Biochemist: The surface our minibinder covers is a largely helical, hydrophobic patch on an HD domain-containing protein from Anopheles atroparvus.

The target sequence: MAGITSEELLKTYTKCVNFAAIKHRNQRRLDTEQTPYVNHPIGVAYILTAEAGVTNLEVLQAAILHDTVEDTETTFEEIETHFGATVRSLVQERHDC

The 88-residue starting binder: MLEKAIRLYRRVRKLAREVAKYDRELADEAFDVLRRFERFMEDAERSGGAPEGSLGFQLTLALLFASLFLLRRRMRRFLRRVRRARRQ

Structure prediction before any mutation:
């Protein structure tokens, strides 16, 4: 995390959002107007940054990805490959609880 | 973040009690999240608050915050519709 430039931070954050969108592409919200499920992690990201004041990138990424393993074919190894061990560990700890 | 989450919890609890008069299913969704927040707080107190800086604690709190925020929005929207219908 230390040493990441602003450009790299934006790219890695955007990569995470895009990853979630792709993984949830065929999923719809059950109790809504059948909007794409990806609106949920995007809305979560907004709430966490704008309202809750979340500043840690890895916490934010883990929050965006928190349903991918449970709801899609995503594996913890795939998350680690794309986002690193810390993000994988955070997502996995939530899942195992 | 914690102080904001506690204020949000209290507001959601109040709204859920009002919503329960009209839509038990929505209220029960809110009560489930409220109980999860209460359990999270109990667990934090039991551990003496030592892990508050941990990334896992931050993630759990963040997800609860988002859930409470979204429920508050849904319940406010629902109650506005109920109030509008009763005025007509």
């Amino acid at each position: 995390m230390a040493g990441i430039t602003s450009e790299e931070l934006l790219k890695t954050y955007t990569k995470c959002v895009n990853f979630a969108a792709i993984k949830h592409r065929n999923q719809r919200r059950l109790d809504t107007e059948q909007t794409p499920y990806v609106n949920h992690p995007i809305g979560v990201a907004y709430i966490l940054t704008a309202e809750a004041g979340v500043t840690n990138l890895e916490v934010l990424q883990a929050a965006i990805l928190h349903d991918t393993v449970e709801d899609t074919e995503t594996t913890f190894e795939e998350i680690e490959t794309h986002f690193g061990a810390t993000v994988r560990s955070l997502v996995q700890e939530r899942h195992d609880c | 973040m914690l102080e904001k989450a506690i204020r949000l919890y209290r507001r959601v609890r109040k709204l859920a009690r009002e919503v329960a008069k009209y839509d038990r299913e929505l209220a029960d969704e809110a009560f489930d999240v409220l109980r999860r927040f209460e359990r999270f707080m109990e667990d934090a107190e039991r551990s003496g608050g030592a892990p508050e800086g941990s990334l896992g604690f931050q993630l759990t709190l963040a997800l609860l915050f988002a859930s409470l925020f979204l429920l508050r929005r849904r319940m406010r929207r629902f109650l506005r519709r109920v109030r509008r219908a009763r005025r007509q």

How do they meet?

Structural biologist: The binder's third helix lies across target residues including V44, I47, L48, A63 and L90, while its N-terminus sits by target E51, A52 and V54. All structures and outcomes here come from computation, not experiment. Each design is compared with the best so far, the template.

Biochemist: What does F65L do?

Structural biologist: Binder F65, in helix 3, rests against target I47, E51 and A52. Predicted affinity falls sharply. Leucine keeps only A52, suggesting that it lacks the ring's reach.

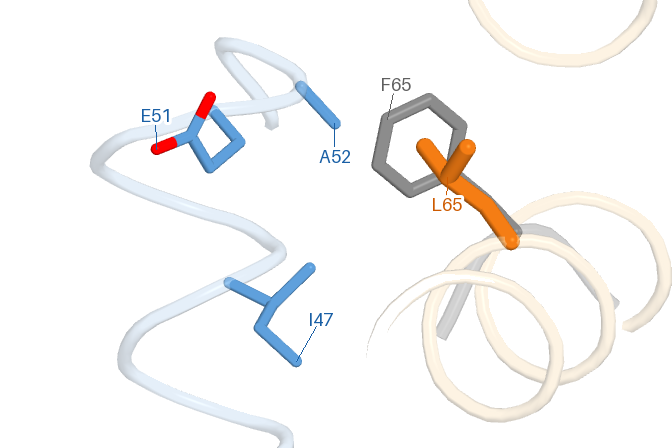
F65L beside target I47, E51 and A52, with the old side chain gray, the new one orange and target residues blue. Each close-up shows one of several predicted models, with close polar atoms joined by dashes; the text goes by what most predictions agree on, which may be fewer bonds.

Biochemist: And E29Q+F65I?

Structural biologist: This replaces the same ring, plus binder E29 in helix 2, which has no stable target contact. The design ranks lower. Q29 makes no steady contact either, I65 retains only target A52, and binder M1 loses target V54. The missing ring is the likelier cause, though it isn't isolated.

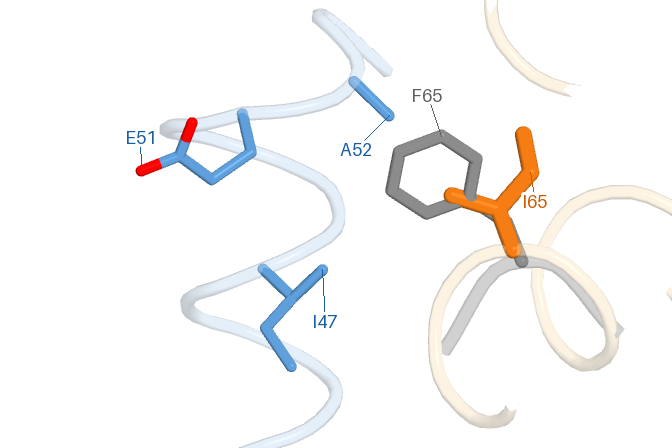
F65I with target I47, E51 and A52.

Biochemist: What about A62M?

Structural biologist: Binder A62, in helix 3, sits against target L48. The replacement is predicted to be severely damaging. The binder has no reliable placement, perhaps because methionine overfills a tight space.

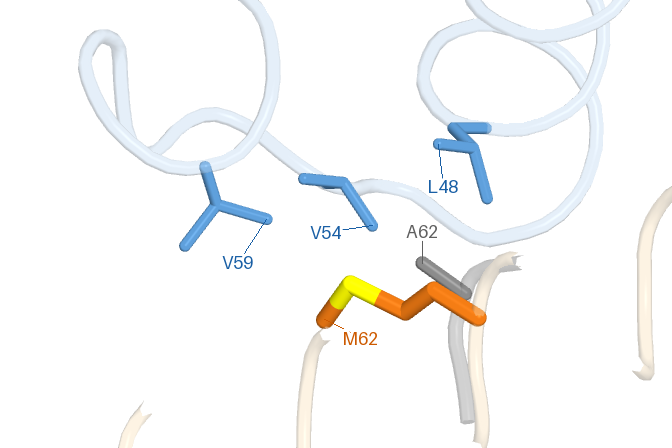
A62M with target L48, V54 and V59.

Biochemist: How does L59F+A66Y fare?

Structural biologist: In helix 3, binder L59 touches target A62, A63 and L90, and binder A66 touches target V44. This design ranks higher and becomes the template. F59 keeps leucine's partners and adds target H66 and R94. Y66 lies against target H40, V44 and I47, hydrogen-bonding to H40. Meanwhile, binder K4 gains target A52 and binder L70 loses target I47. Either ring could help by covering more surface; this pair alone cannot say which.

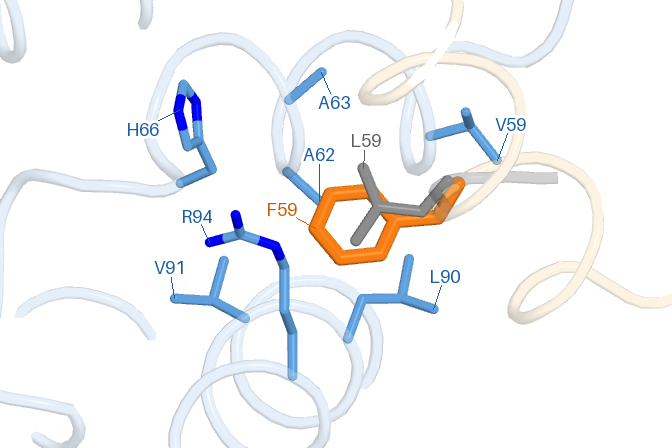
L59F with target A62, A63, H66, L90 and R94.

Biochemist: What happens with K4F?

Structural biologist: Binder K4, in helix 1, hydrogen-bonds to the backbone of target E51 and touches A52. There is a predicted loss. Phenylalanine still meets A52, but its side chain cannot donate that hydrogen bond, which probably explains the drop.

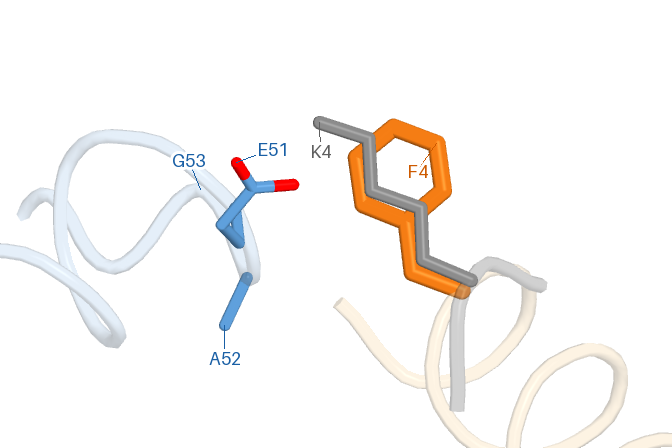
K4F with target E51, A52 and G53.

Biochemist: And M1P+F69W?

Structural biologist: The binder's N-terminal M1 contacts target A52 and V54, while F69 in helix 3 contacts target I47 and E51. The pair is predicted to be tolerated, without advantage, so the template stays. W69 keeps both partners, P1 only grazes target A52 and G53, and the binder loses K4's hydrogen bond and L55's contact with target V59. Tryptophan seems a workable substitute, although opposing effects could be cancelling.

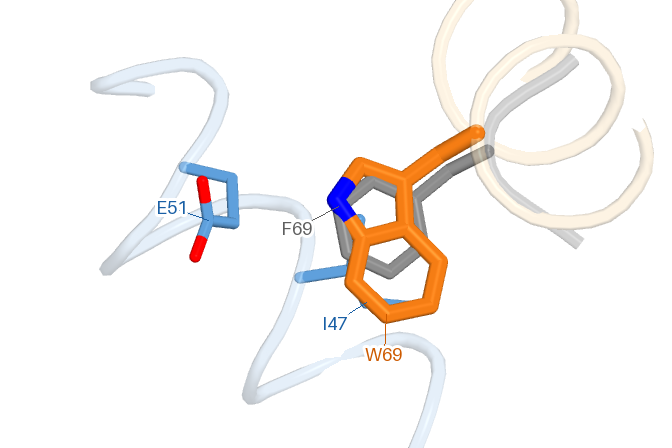
F69W with target I47 and E51.

Biochemist: What of Y66D+F69H?

Structural biologist: These two binder rings together cover target H40, V44, I47 and E51. The design ranks far lower, and its bound arrangement is uncertain. Putting a charge and a more polar ring against hydrophobic surface is plausibly costly, but their effects cannot be separated.

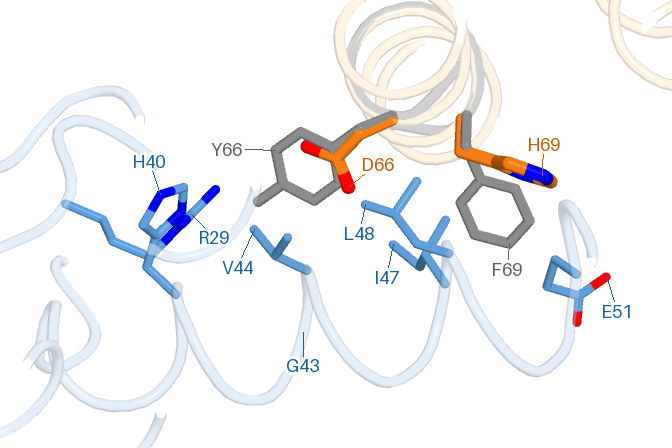
Y66D+F69H laid onto the template's pose, with target residues including H40, V44, I47 and E51.

Biochemist: How about A62L+L63V?

Structural biologist: Binder A62 meets target L48, and its neighbour L63 reaches target A63, H66 and R94. The predicted loss is large, leaving no trustworthy pose. Leucine may crowd position 62, while valine, shorter and less suited to helices, may underfill position 63.

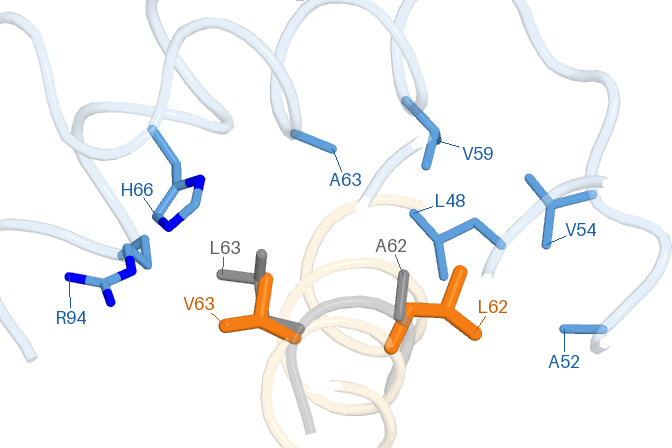
A62L+L63V with target L48, V54, A63, H66 and R94.

Biochemist: And F69D+R77E?

Structural biologist: Binder F69 leans on target I47 and E51; R77, further along helix 3, has no lasting target contact. Predicted affinity falls steeply, and no dependable complex emerges. Aspartate may both forfeit hydrophobic contact and repel E51, though R77E could contribute.

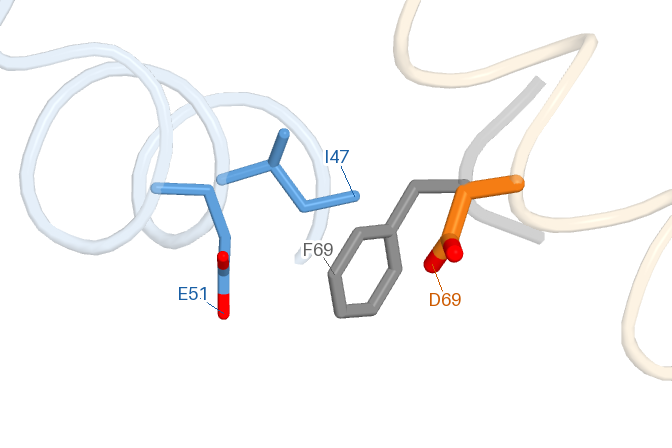
F69D with target I47 and E51.

Biochemist: What does Y66A do?

Structural biologist: It removes the binder tyrosine that hydrogen-bonds to target H40 and touches V44 and I47. Predicted affinity rises, making this the template. The restored A66 touches only target V44, and binder L70 regains target I47. Binder K4, Q58 and F59 lose target A52, V59 and H66, respectively. Those contacts don't readily explain the gain; perhaps alanine lets the helix settle better. Only L59F now distinguishes the template from the start, so it earns the credit for the earlier improvement.

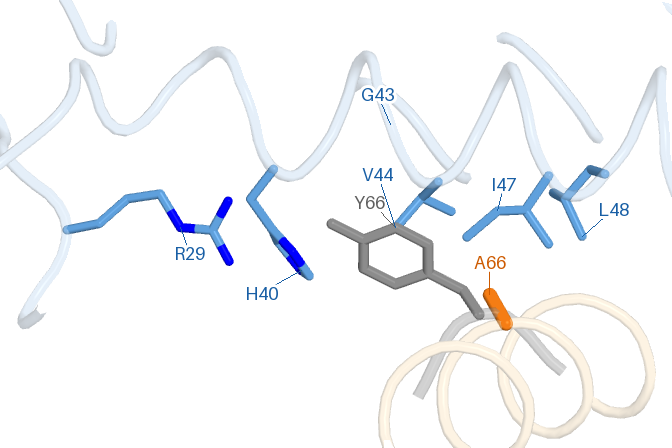
Y66A with target H40, V44 and I47.

Biochemist: What about V19A+G56P?

Structural biologist: Binder V19, in helix 1, has no steady target partner, and G56, in helix 3, just brushes target L90. The ranking is essentially unchanged, and neither replacement is kept. A19 remains unengaged, while P56 rests on target L90 and E93. Added contact evidently needn't bring a predicted gain.

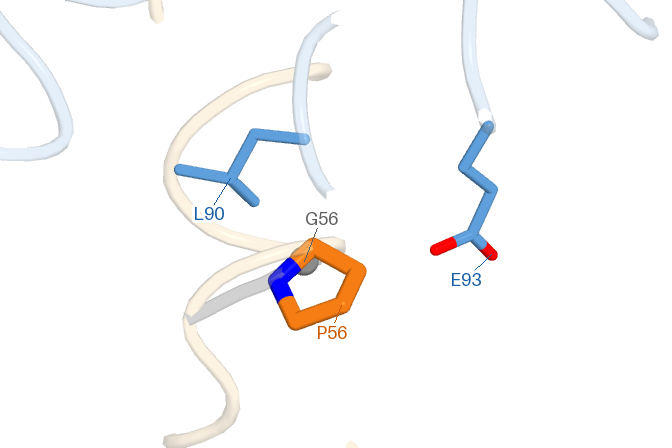
G56P with target L90 and E93.

Biochemist: And E52I?

Structural biologist: Binder E52 occupies a loop without persistent target contact. Predicted affinity holds level, so the template stands. Isoleucine finds no partner either, presumably why the different chemistry matters little.

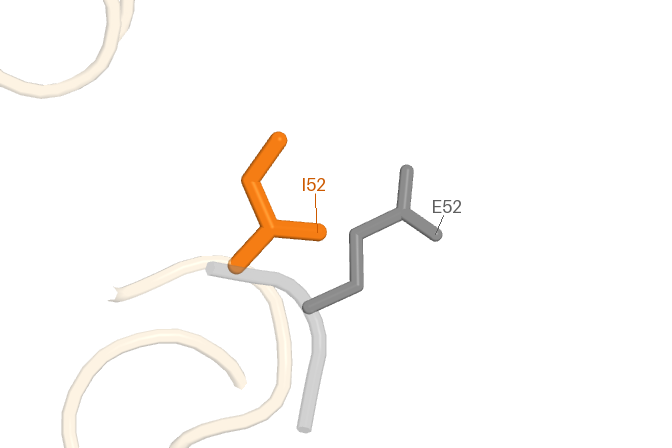
E52I, with no target residue near enough to draw.

Biochemist: How does A62V fare?

Structural biologist: This again replaces the binder alanine facing target L48. It ranks lower. Valine touches target L48 and V54, but binder M1 loses V54. As with methionine and leucine, extra bulk probably disturbs a close fit, though less severely here.

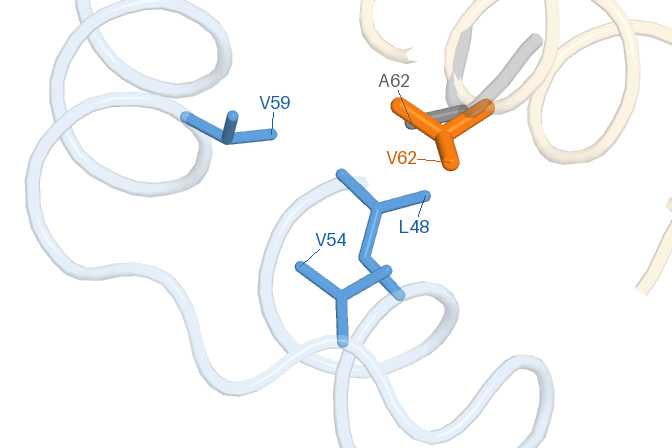
A62V with target L48, V54 and V59.

Biochemist: What comes of R7A+D32S?

Structural biologist: Binder R7 and D32, in helices 1 and 2, make no consistent target contact. The pair is predicted to be neutral and isn't carried forward. Neither new residue engages the target, which likely explains this.

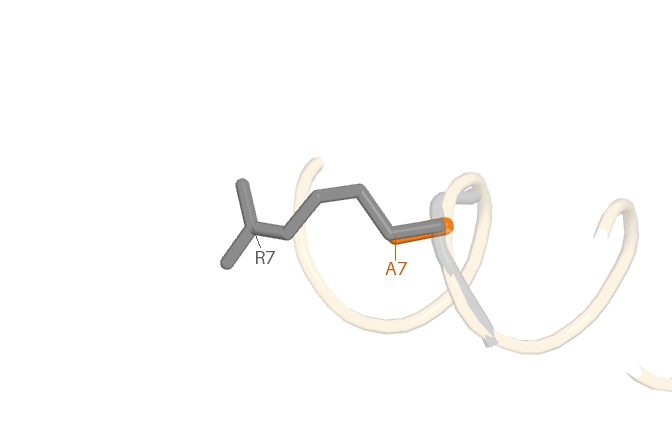
R7A, with no target residue within drawing distance.

Biochemist: And G56P alone?

Structural biologist: Binder G56 only skims target L90. The design ranks about level with the template, which stays. Proline contacts L90 more fully, and is probably accommodated because it sits near the helix's beginning, where it disrupts little backbone hydrogen bonding.

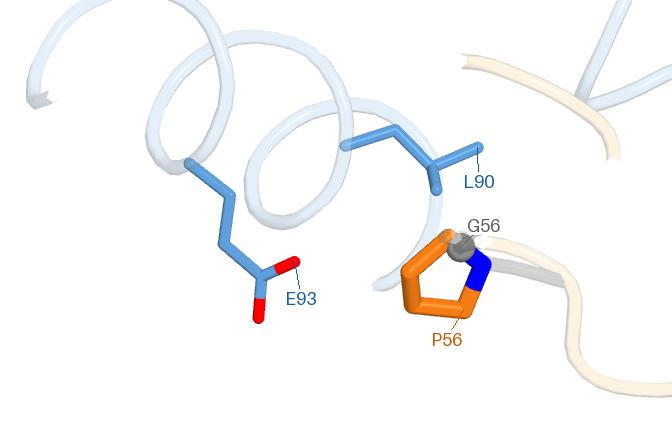
G56P alone, with target L90 and E93.

Biochemist: What about G56N+F65T?

Structural biologist: Binder G56 lightly meets target L90, while F65 spans target I47, E51 and A52. The combination is predicted to be highly damaging. N56 merely grazes target L90 and E93, and T65 scarcely reaches A52. Given F65L, losing the ring is the likely main cause.

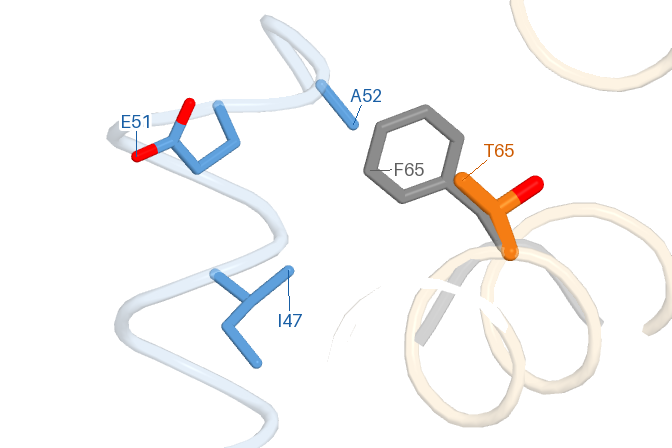
F65T with target I47, E51 and A52.

Biochemist: Which design is best overall?

Structural biologist: The starting binder with L59F alone. It ranks far higher than the start, with a confidently predicted interface.

Its sequence: MLEKAIRLYRRVRKLAREVAKYDRELADEAFDVLRRFERFMEDAERSGGAPEGSLGFQFTLALLFASLFLLRRRMRRFLRRVRRARRQ

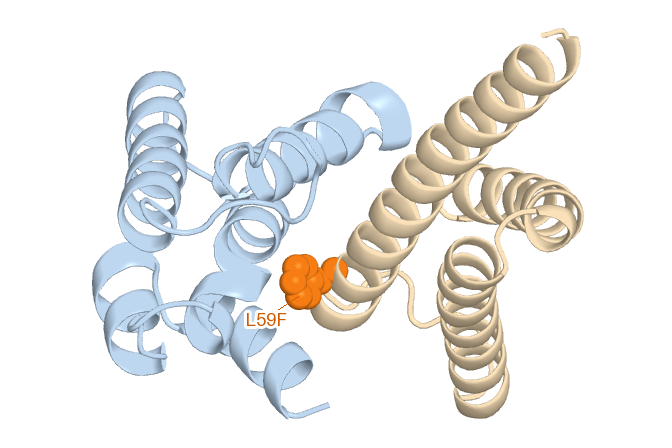
The final complex, with the target pale blue, the binder pale orange and the L59F side chain as orange spheres.

Biochemist: So what does this target want from a binder?

Structural biologist: The predictions favor a hydrophobic helix face combining large and small side chains. On the binder, that means phenylalanine at 59, against target A62, A63, L90 and R94; phenylalanine at 65, across target I47, E51 and A52; and a large hydrophobic ring at 69, beside target I47 and E51. Between them, alanine is preferred at binder positions 62 and 66, facing target L48 and V44. Binder L63, L70 and M1 supply further nonpolar contact, though their individual importance is unresolved, and K4 adds a hydrogen bond to the target backbone.

The predictions argue against enlarging binder A62, shrinking F65, trading K4 for phenylalanine or placing tyrosine at 66, despite its extra contacts. Aspartate at 66 or 69 also looks unfavorable, although that evidence comes only from paired replacements.